A proline at the start of a helix, with a methionine beside it, is the landmark of this site on an MpsC family protein (a Na-translocating system protein) from Alicyclobacillaceae. The binder is a 67-residue minibinder. All structures and binding effects here come from computed models of the complex, not from measurements.

Target sequence: MENTGVQVRQEIAGYIGKLLRDNFGKGPESVYVTIGDTCISAYIRNFLSPMEKILLEEGQAMMIWKLREQLMNKLLGEIRSHVEQITKTKLNELYYDWNFHNRSAIIFGVSSERFTDSDSVTEDYEGRSSVHREILKISELAEKLPDSTYSFEVADRMVVVVRDGILVRIEKELIRLGHGSMLKAVKANLEKSFLHNNGEFEKAVGRKIQDCFVDWNFDQDKSVIVMMLQPPKNGGHGEQVAP

Starting binder: GYTMAELQRMLASYLRQLRAVLAKVIRQGEADDEDLDEASALNVLIERTKDEMAEVARRGGGPPPAS

The predicted pose of the binder on its target:
């Protein structure tokens, strides 16, 4: 039986919500699923486990990152397989990040194939040139200018920026020597510190940025930045996908 | 079912166990699979106990426990 686009998003959201509850003790408030031409995202809101609350109280932010990474690594394969089964589309890449101050997370998948029933994708979205300028500035401050950068907006809600060729030589050596996990945690924290309170992004897109996430595929020397925009105020249908 | 007093003692016990596992993890700078599995299981037990406490409070007409 072929699922409708609404049923597909609801099934994915429900699965992820249940999986997180079963493994972290508490499910998120919501999981919002967005499907672009060749990408899929699950935006997870208000999700923080008891162990993470304790670590946060004790000022152990890096340990929270390490532990959640370990737990999510056990789950990402299962999530990948289930999403592939529901969408009938292979996921070639899977990215994951979270923000503790917002108690939020993103699971972001990329496919070499097109998804059916995709949300609208806009490459020439409002503020694109200014978004690129700010991302390039942050990239140079934290590491280097990427070899290439492209971006697009999905569902009038999510801006995705992809950076190729973003790792400097010392980072490649750290990865080769087995320190990739720590490097990723440091890079994510550093880059998000530059993104935090950066009003130029909000000015460029003309909307508040609800969340910002960043992750890397070190093997492909590729990075994905996901910016979740606040929904438009004159309430379109389907702005919220609940689990 | 458990009484509120029993649930409070259970919750305190689970939290104490979780803090002990996390103290070990903090000292070591990493978690092995056994510690991670134990912490994950304690996450589940803590949230289930809180849910049961909320249910007991509703049946007794008292305020729900703080989250």
């Amino acid at each position: 039986m072929e699922n409708t686009g609404v049923q597909v998003r609801q099934e994915i959201a429900g699965y992820i919500g249940k999986l997180l509850r079963d493994n972290f003790g508490k499910g998120p408030e919501s999981v919002y699923v967005t499907i672009g031409d060749t990408c899929i995202s699950a935006y997870i809101r208000n999700f923080l486990s008891p162990m993470e609350k304790i670590l946060l109280e004790e000022g152990q932010a890096m340990m929270i990152w390490k532990l959640r990474e370990q737990l999510m690594n056990k789950l990402l394969g299962e999530i990948r397989s289930h999403v592939e089964q529901i969408t009938k589309t292979k996921l070639n890449e899977l990215y994951y990040d979270w923000n503790f101050h917002n108690r939020s997370a993103i699971i972001f998948g990329v496919s070499s194939e097109r998804f059916t029933d995709s949300d609208s994708v806009t490459e020439d979205y409002e503020g694109r040139s200014s978004v690129h300028r700010e991302i390039l500035k942050i990239s140079e401050l934290a590491e280097k200018l990427p070899d290439s950068t492209y971006s697009f907006e999905v569902a009038d809600r999510m801006v995705v920026v992809v950076r190729d060729g973003i790792l400097v030589r010392i980072e490649k050596e750290l990865i080769r020597l087995g320190h990739g996990s720590m490097l990723k945690a440091v890079k994510a924290n550093l880059e998000k510190s530059f993104l935090h309170n950066n009003g130029e992004f909000e000015k460029a897109v003309g909307r508040k940025i609800q969340d910002c996430f960043v992750d890397w595929n070190f093997d492909q020397d590729k990075s994905v930045i996901v910016m979740m925009l606040q929904p438009p105020k004159n309430g379109g249908h389907g702005e919220q996908v609940a689990p | 079912g458990y009484t509120m007093a029993e649930l409070q003692r259970m919750l305190a016990s689970y939290l104490r166990q979780l803090r002990a596992v996390l103290a070990k993890v903090i000292r070591q700078g990493e978690a092995d699979d056994e510690d991670l599995d134990e912490a994950s299981a304690l996450n589940v037990l803590i949230e289930r106990t809180k849910d049961e406490m909320a249910e007991v409070a509703r049946r007794g007409g008292g305020p729900p426990p703080a989250s």

The binder's first helix lays Leu18, Leu22, Val25 and Ile26 across a largely nonpolar target surface that includes Pro50, Met51, Ile54, Leu55 and Met63. Its second helix runs from target Leu71 and Lys74 to target Gly25, Lys26 and Pro50. Each trial makes replacements in the working design, meaning the best binder so far, and is judged against it.

## Trial 1

Q: What does Asp33Glu do in the binder's second helix?

A: It is expected to make little difference. Binder Asp33 only grazes target Lys74, and glutamate, with the same charge on a longer arm, finds no lasting partner. The starting binder remains the working design.

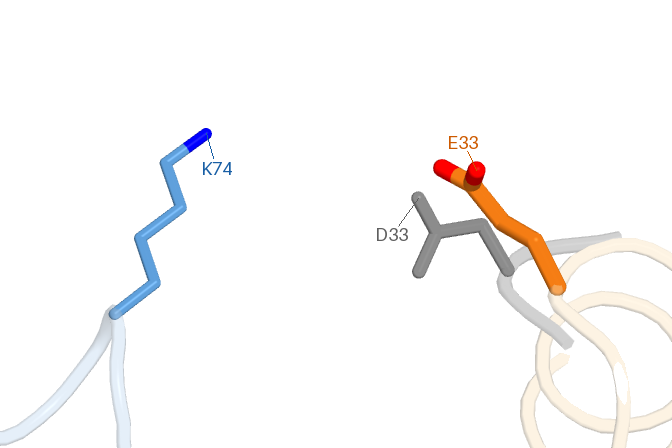
Asp33Glu beside target Lys74, with the old side chain in gray, the new one in orange and the target in blue. The close-ups each come from a single predicted structure, whose polar contacts are dashed; the text counts only contacts that most of the models share.

## Trial 2

Q: How does Ala39Ile, further along that helix, fare?

A: Predicted binding stays about level. Isoleucine rests against target Met51, which alanine hardly reaches, but binder Leu18 and Asn43 lose their packing on that methionine. The gain and losses may cancel, and Ala39 stays.

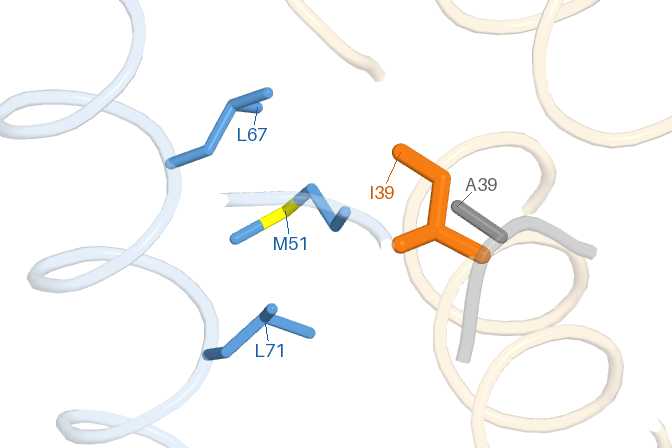
Ala39Ile with target Met51, Leu67 and Leu71.

## Trial 3

Q: What follows from Leu18Val/Ile46Pro, one replacement in each helix?

A: The pair is expected to hurt badly and is dropped. Binder Leu18 covers target Pro50, Met51 and Ile54, and binder Ile46 also leans on that proline. The variant cannot be placed reliably, so its contacts are unknown. Valine has less reach and proline tends to break helices, so either could be responsible.

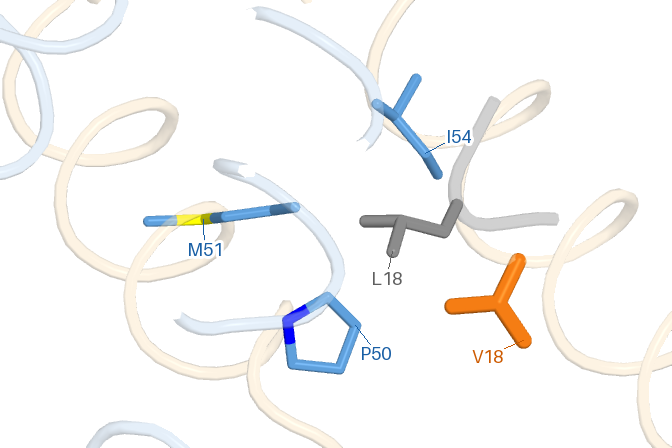
Leu18Val laid onto the earlier design's pose, with target Pro50, Met51 and Ile54.

## Trial 4

Q: What if two glutamates become aromatic, in Glu30Tyr/Glu47Phe?

A: This is expected to hurt. In the binder's loop, Glu30 brushes target Met63 and Lys66, while tyrosine brushes only the methionine. In the second helix, phenylalanine keeps Glu47's contacts with target Gly25, Lys26 and Pro50 and adds target Phe24. Removing negative charge near the lysines may outweigh the extra packing, though neither replacement is tested alone. Both glutamates stay.

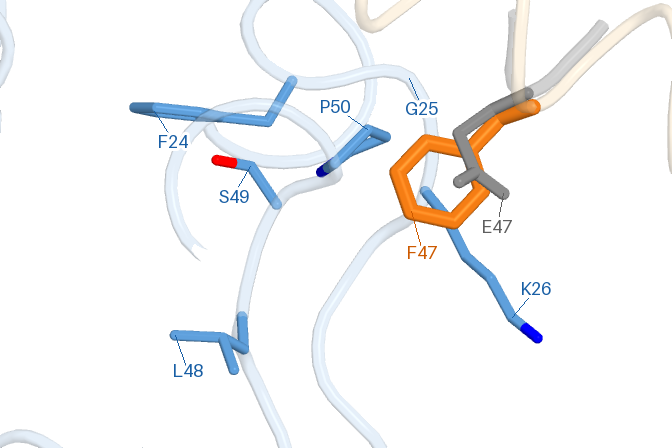
Glu47Phe with target Phe24, Gly25, Lys26 and Pro50.

## Trial 5

Q: How does the binder respond to Gln28Asp/Ile46Ala?

A: These replacements are expected to hurt a great deal, and neither is kept. Binder position 28, ending the first helix, has no persistent target contact either way. Alanine at 46 nearly loses isoleucine's hold on target Pro50. That is a plausible cause, but aspartate could also destabilize the end of its helix.

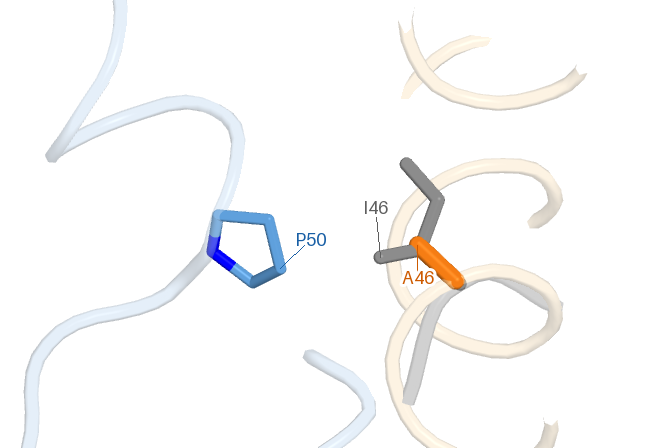
Ile46Ala beside target Pro50.

## Trial 6

Q: What comes of Leu36Phe/Asn43Leu, both in the second helix?

A: Together they are expected to hurt severely. Binder Leu36 lies against target Gln70 and Leu71. Binder Asn43 sits among target Phe24, Pro50 and Met51, hydrogen bonding to the methionine's backbone. A leucine side chain cannot make that bond, and phenylalanine may crowd its neighbours, but the variant yields no dependable arrangement to inspect. It is set aside.

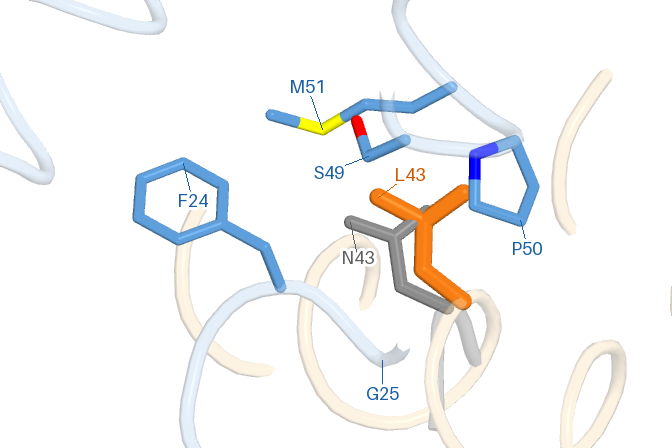
Asn43Leu laid onto the earlier design's pose, with target Phe24, Pro50 and Met51.

## Trial 7

Q: What is the effect of Gly1Ser/Asp37Glu?

A: No real change is expected. The binder's first residue has no settled target contact as glycine or serine. Glutamate at 37 loses the salt bridge from Asp37 to target Lys74, which suggests that this bridge contributes little. The working design is unchanged.

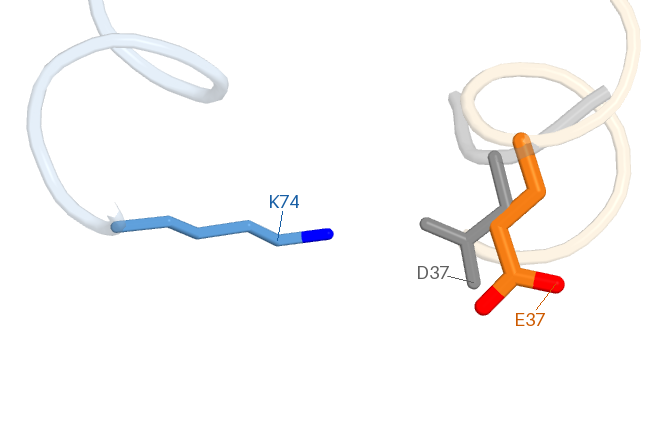
Asp37Glu beside target Lys74.

## Trial 8

Q: What does Ser40Ile do in the middle of the second helix?

A: It is expected to help, and it joins the working design. Serine hydrogen bonds to the backbone of target Asn23, whereas isoleucine settles against target Leu71. Binder Asn43 also gains a hydrogen bond to the backbone of target Phe24. The nonpolar contact and new bond apparently outweigh the losses, which include binder Arg19's salt bridge to target Glu58 and binder Val25's contact with target Leu67.

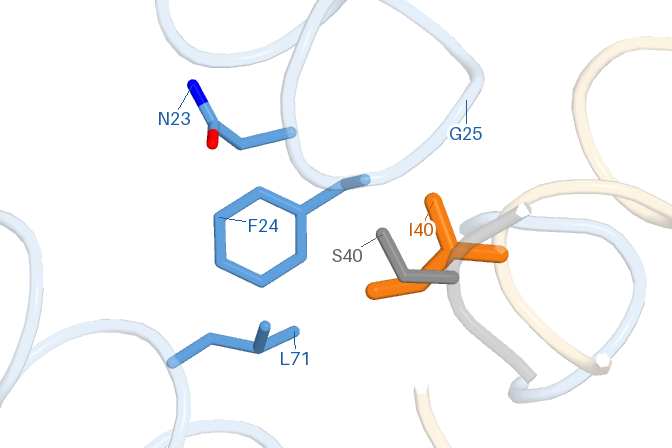
Ser40Ile with target Asn23, Phe24, Gly25 and Leu71.

## Trial 9

Q: With Ile40 in place, how does Glu30Ala/Leu36Met compare?

A: The expected effect is neutral. Binder position 30 skims target Met63 before and after. Methionine at 36 preserves leucine's contacts with target Gln70 and Leu71 and reaches target Leu67, while binder Arg19 regains target Glu58. These additions bring no evident advantage, and the pair is not adopted.

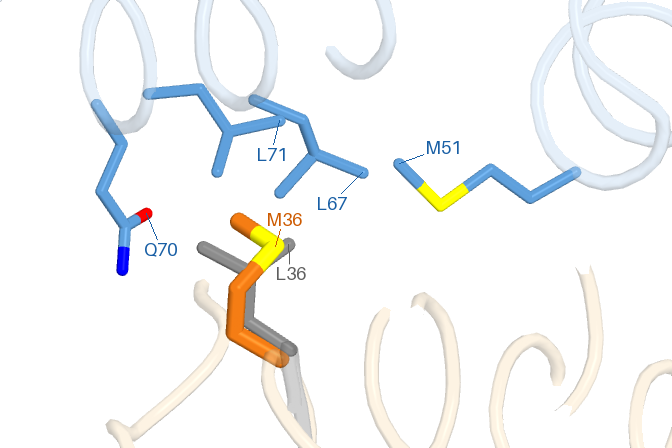
Leu36Met with target Met51, Leu67, Gln70 and Leu71.

## Trial 10

Q: What happens with Leu36Tyr/Asn43Ser?

A: This pair is expected to hurt greatly and is discarded. Binder Asn43 hydrogen bonds to target Ser49 and the backbones of target Phe24 and Met51, while serine merely touches the methionine. Tyrosine at 36 keeps target Leu71 but loses Gln70. The whole binder shifts, and its Leu18 leaves target Pro50 and Met51. Serine may be too short to anchor the helix, though tyrosine's bulk could contribute.

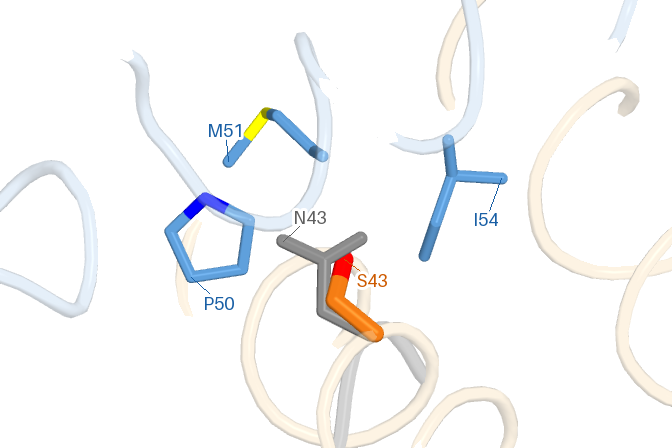
Asn43Ser with target Pro50, Met51 and Ile54, the old binder laid onto the new pose.

## Trial 11

Q: How does Leu22Phe fare in the first helix?

A: It is expected to hurt sharply. Binder Leu22 nestles among target Met51, Ile54 and Leu55, and with phenylalanine no convincing complex emerges. The space probably suits a branched aliphatic side chain better than a broad, rigid ring. Leu22 stays.

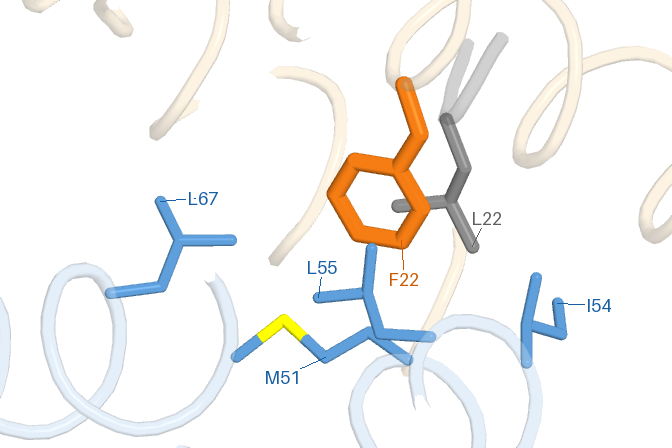
Leu22Phe with target Met51, Ile54, Leu55 and Leu67.

## Trial 12

Q: What if two second-helix side chains shrink, in Asp37Ala/Ile46Val?

A: Binding is predicted to be much the same. Binder Asp37 has no stable target partner in this working design, and neither does alanine. Valine at 46 still meets target Pro50, so a slightly smaller branched side chain seems sufficient. Neither replacement is carried forward.

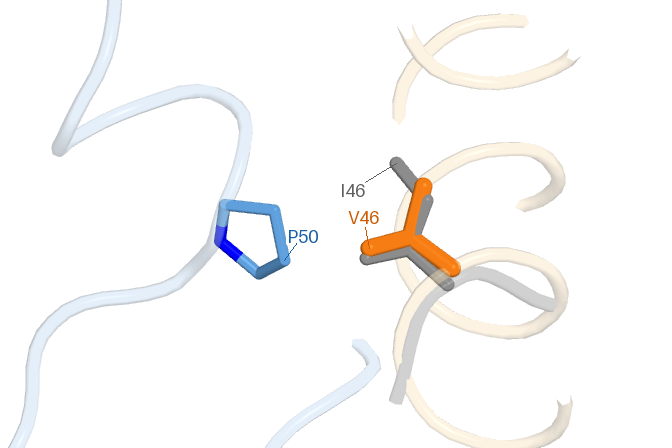
Ile46Val beside target Pro50.

## Trial 13

Q: What does Asn43Leu do by itself?

A: Alone, it is expected to hurt severely, so Asn43 stays. Leucine is close to asparagine in size but lacks the amide that bonds to target Ser49 and the backbones of target Phe24 and Met51. The variant has no trustworthy placement. This isolates position 43 and suggests that its polar bonds matter more than simply filling the space.

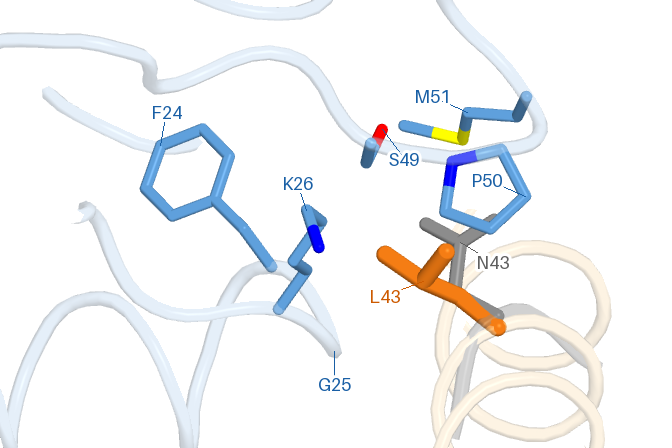
Asn43Leu laid onto the earlier design's pose, with target Phe24, Gly25, Ser49, Pro50 and Met51.

## Trial 14

Q: What comes of Ile46Trp?

A: Tryptophan is expected to hurt a great deal and is not kept. Isoleucine fits against target Pro50, whereas the variant's position on the target is uncertain. Since valine is tolerated here, the likely trouble is the bulk of the double ring.

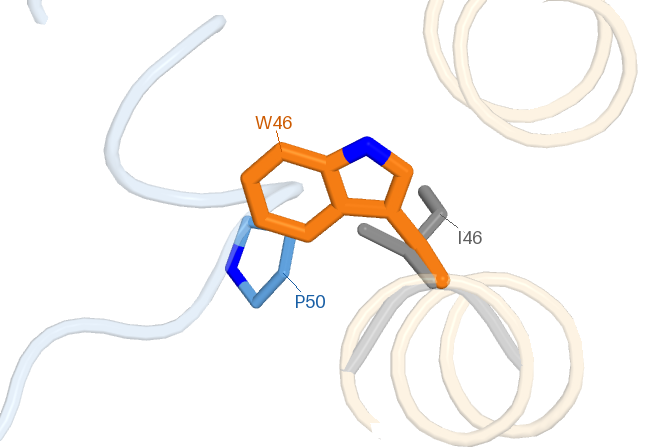
Ile46Trp laid onto the earlier design's pose, beside target Pro50.

## Trial 15

Q: How does Leu18Ile, which moves a side-chain branch, compare?

A: It is expected neither to help nor to hurt appreciably. Isoleucine retains target Met51 but gives up target Pro50 and Ile54, while binder Arg19 recovers its salt bridge to target Glu58. The position appears to allow some variation in nonpolar shape. The working design keeps Leu18.

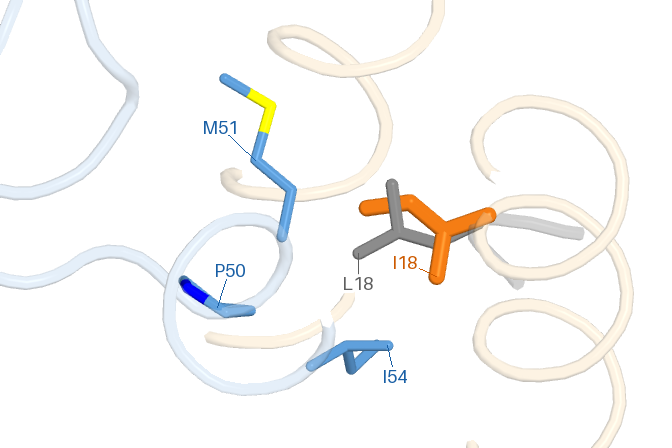
Leu18Ile with target Pro50, Met51 and Ile54.

## Trial 16

Q: What does Ile26Leu/Glu30Gly do where the first helix leads into the loop?

A: The pair is expected to help, and both replacements enter the working design. Leucine at 26 keeps target Leu55 and Gln60 and adds target Met63. Glycine at 30 lightly touches target Met63, as glutamate does, and also target Lys66. Binder Arg19 again pairs with target Glu58. Fuller nonpolar coverage or an easier turn through glycine could explain the gain, but their shares cannot be separated.

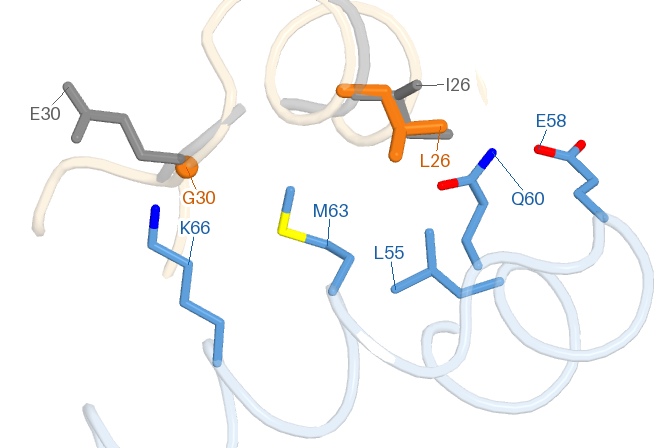
Ile26Leu/Glu30Gly with target Leu55, Glu58, Gln60, Met63 and Lys66.

## Trial 17

Q: What follows from the neighbouring replacements Asn43Trp/Val44Gln?

A: They are expected to hurt badly, and both are dropped. Binder Asn43 bonds to target Phe24, Ser49 and Met51, and binder Val44 lies over target Gly25. No reliable complex is obtained for the variant. Losing the asparagine fits the earlier results at 43, although glutamine may add to the damage.

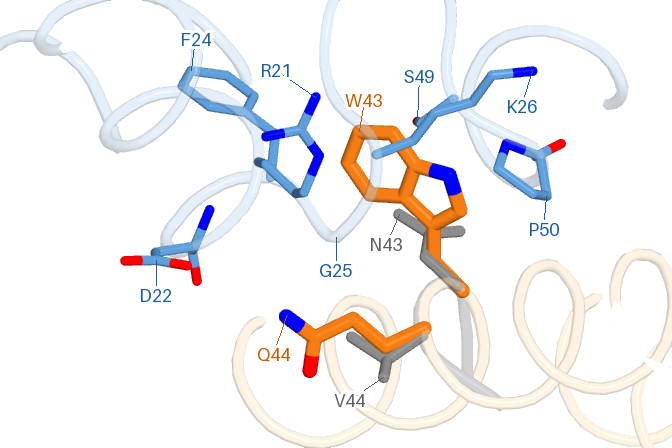
Asn43Trp/Val44Gln laid onto the earlier design's pose, with target Phe24, Gly25, Ser49 and Pro50.

## Trial 18

Q: What is the effect of Ala39Val?

A: It is expected to hurt greatly, and Ala39 stays. Valine presses on target Met51, which alanine only brushes. Binder Asn43 loses its contact with target Gly25 and its bond to target Ser49, and target Lys74 switches from binder Asp33 to Asp37. Binder Arg19 and Val25 gain target Glu57 and Leu67, respectively. Disturbing Asn43 may be the cost, but the larger isoleucine is neutral in the starting binder, so size alone is no explanation. The intervening replacements may matter; the contacts leave this unsettled.

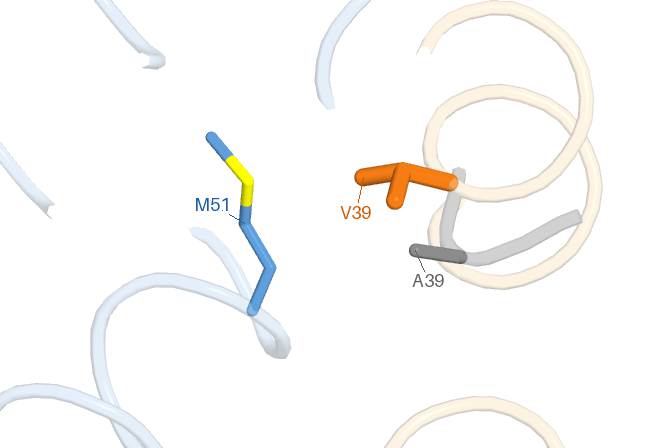
Ala39Val beside target Met51.

## The resulting design

The best design overall carries Ser40Ile/Ile26Leu/Glu30Gly. It is predicted to bind far better than the starting binder, and its interface is modelled with confidence.

Final binder: GYTMAELQRMLASYLRQLRAVLAKVLRQGGADDEDLDEAIALNVLIERTKDEMAEVARRGGGPPPAS

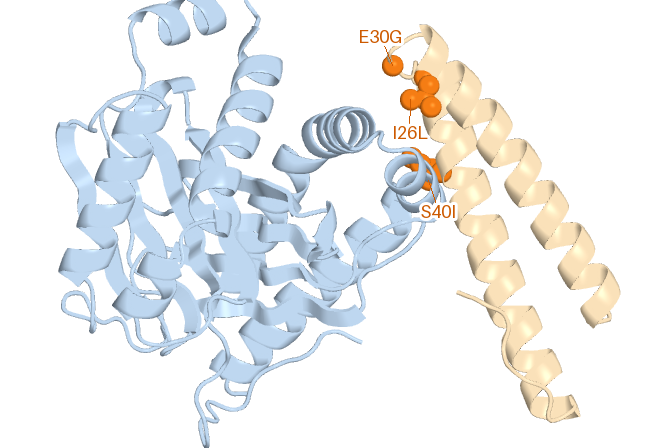
The whole final complex, with the target in pale blue, the binder in pale orange and the side chains that differ from the start as orange spheres.

## What this target wants

The predictions favor an asparagine at binder position 43, hydrogen bonded to target Ser49 and the backbones of target Phe24 and Met51, with medium-sized aliphatic residues around it. On the second helix, that means isoleucine at 40 against target Phe24 and Leu71, isoleucine or valine at 46 against target Pro50, and leucine or methionine at 36 against target Gln70 and Leu71.

On the first helix, they favor leucine or isoleucine at 18 and leucine at 22 over the patch around target Met51. Leucine at 26, reaching target Met63, is favored together with glycine at 30. Among the charged residues, binder Glu47 ends up paired with target Lys26 and seems worth keeping, while binder Asp37 appears dispensable.

The predictions argue against replacing binder Asn43, putting large rings at 22 or 46, or using valine at 39 in the final design. Proline or alanine at 46 and aromatics at 30, 36 or 47 also look unfavorable, though that evidence comes only from paired replacements.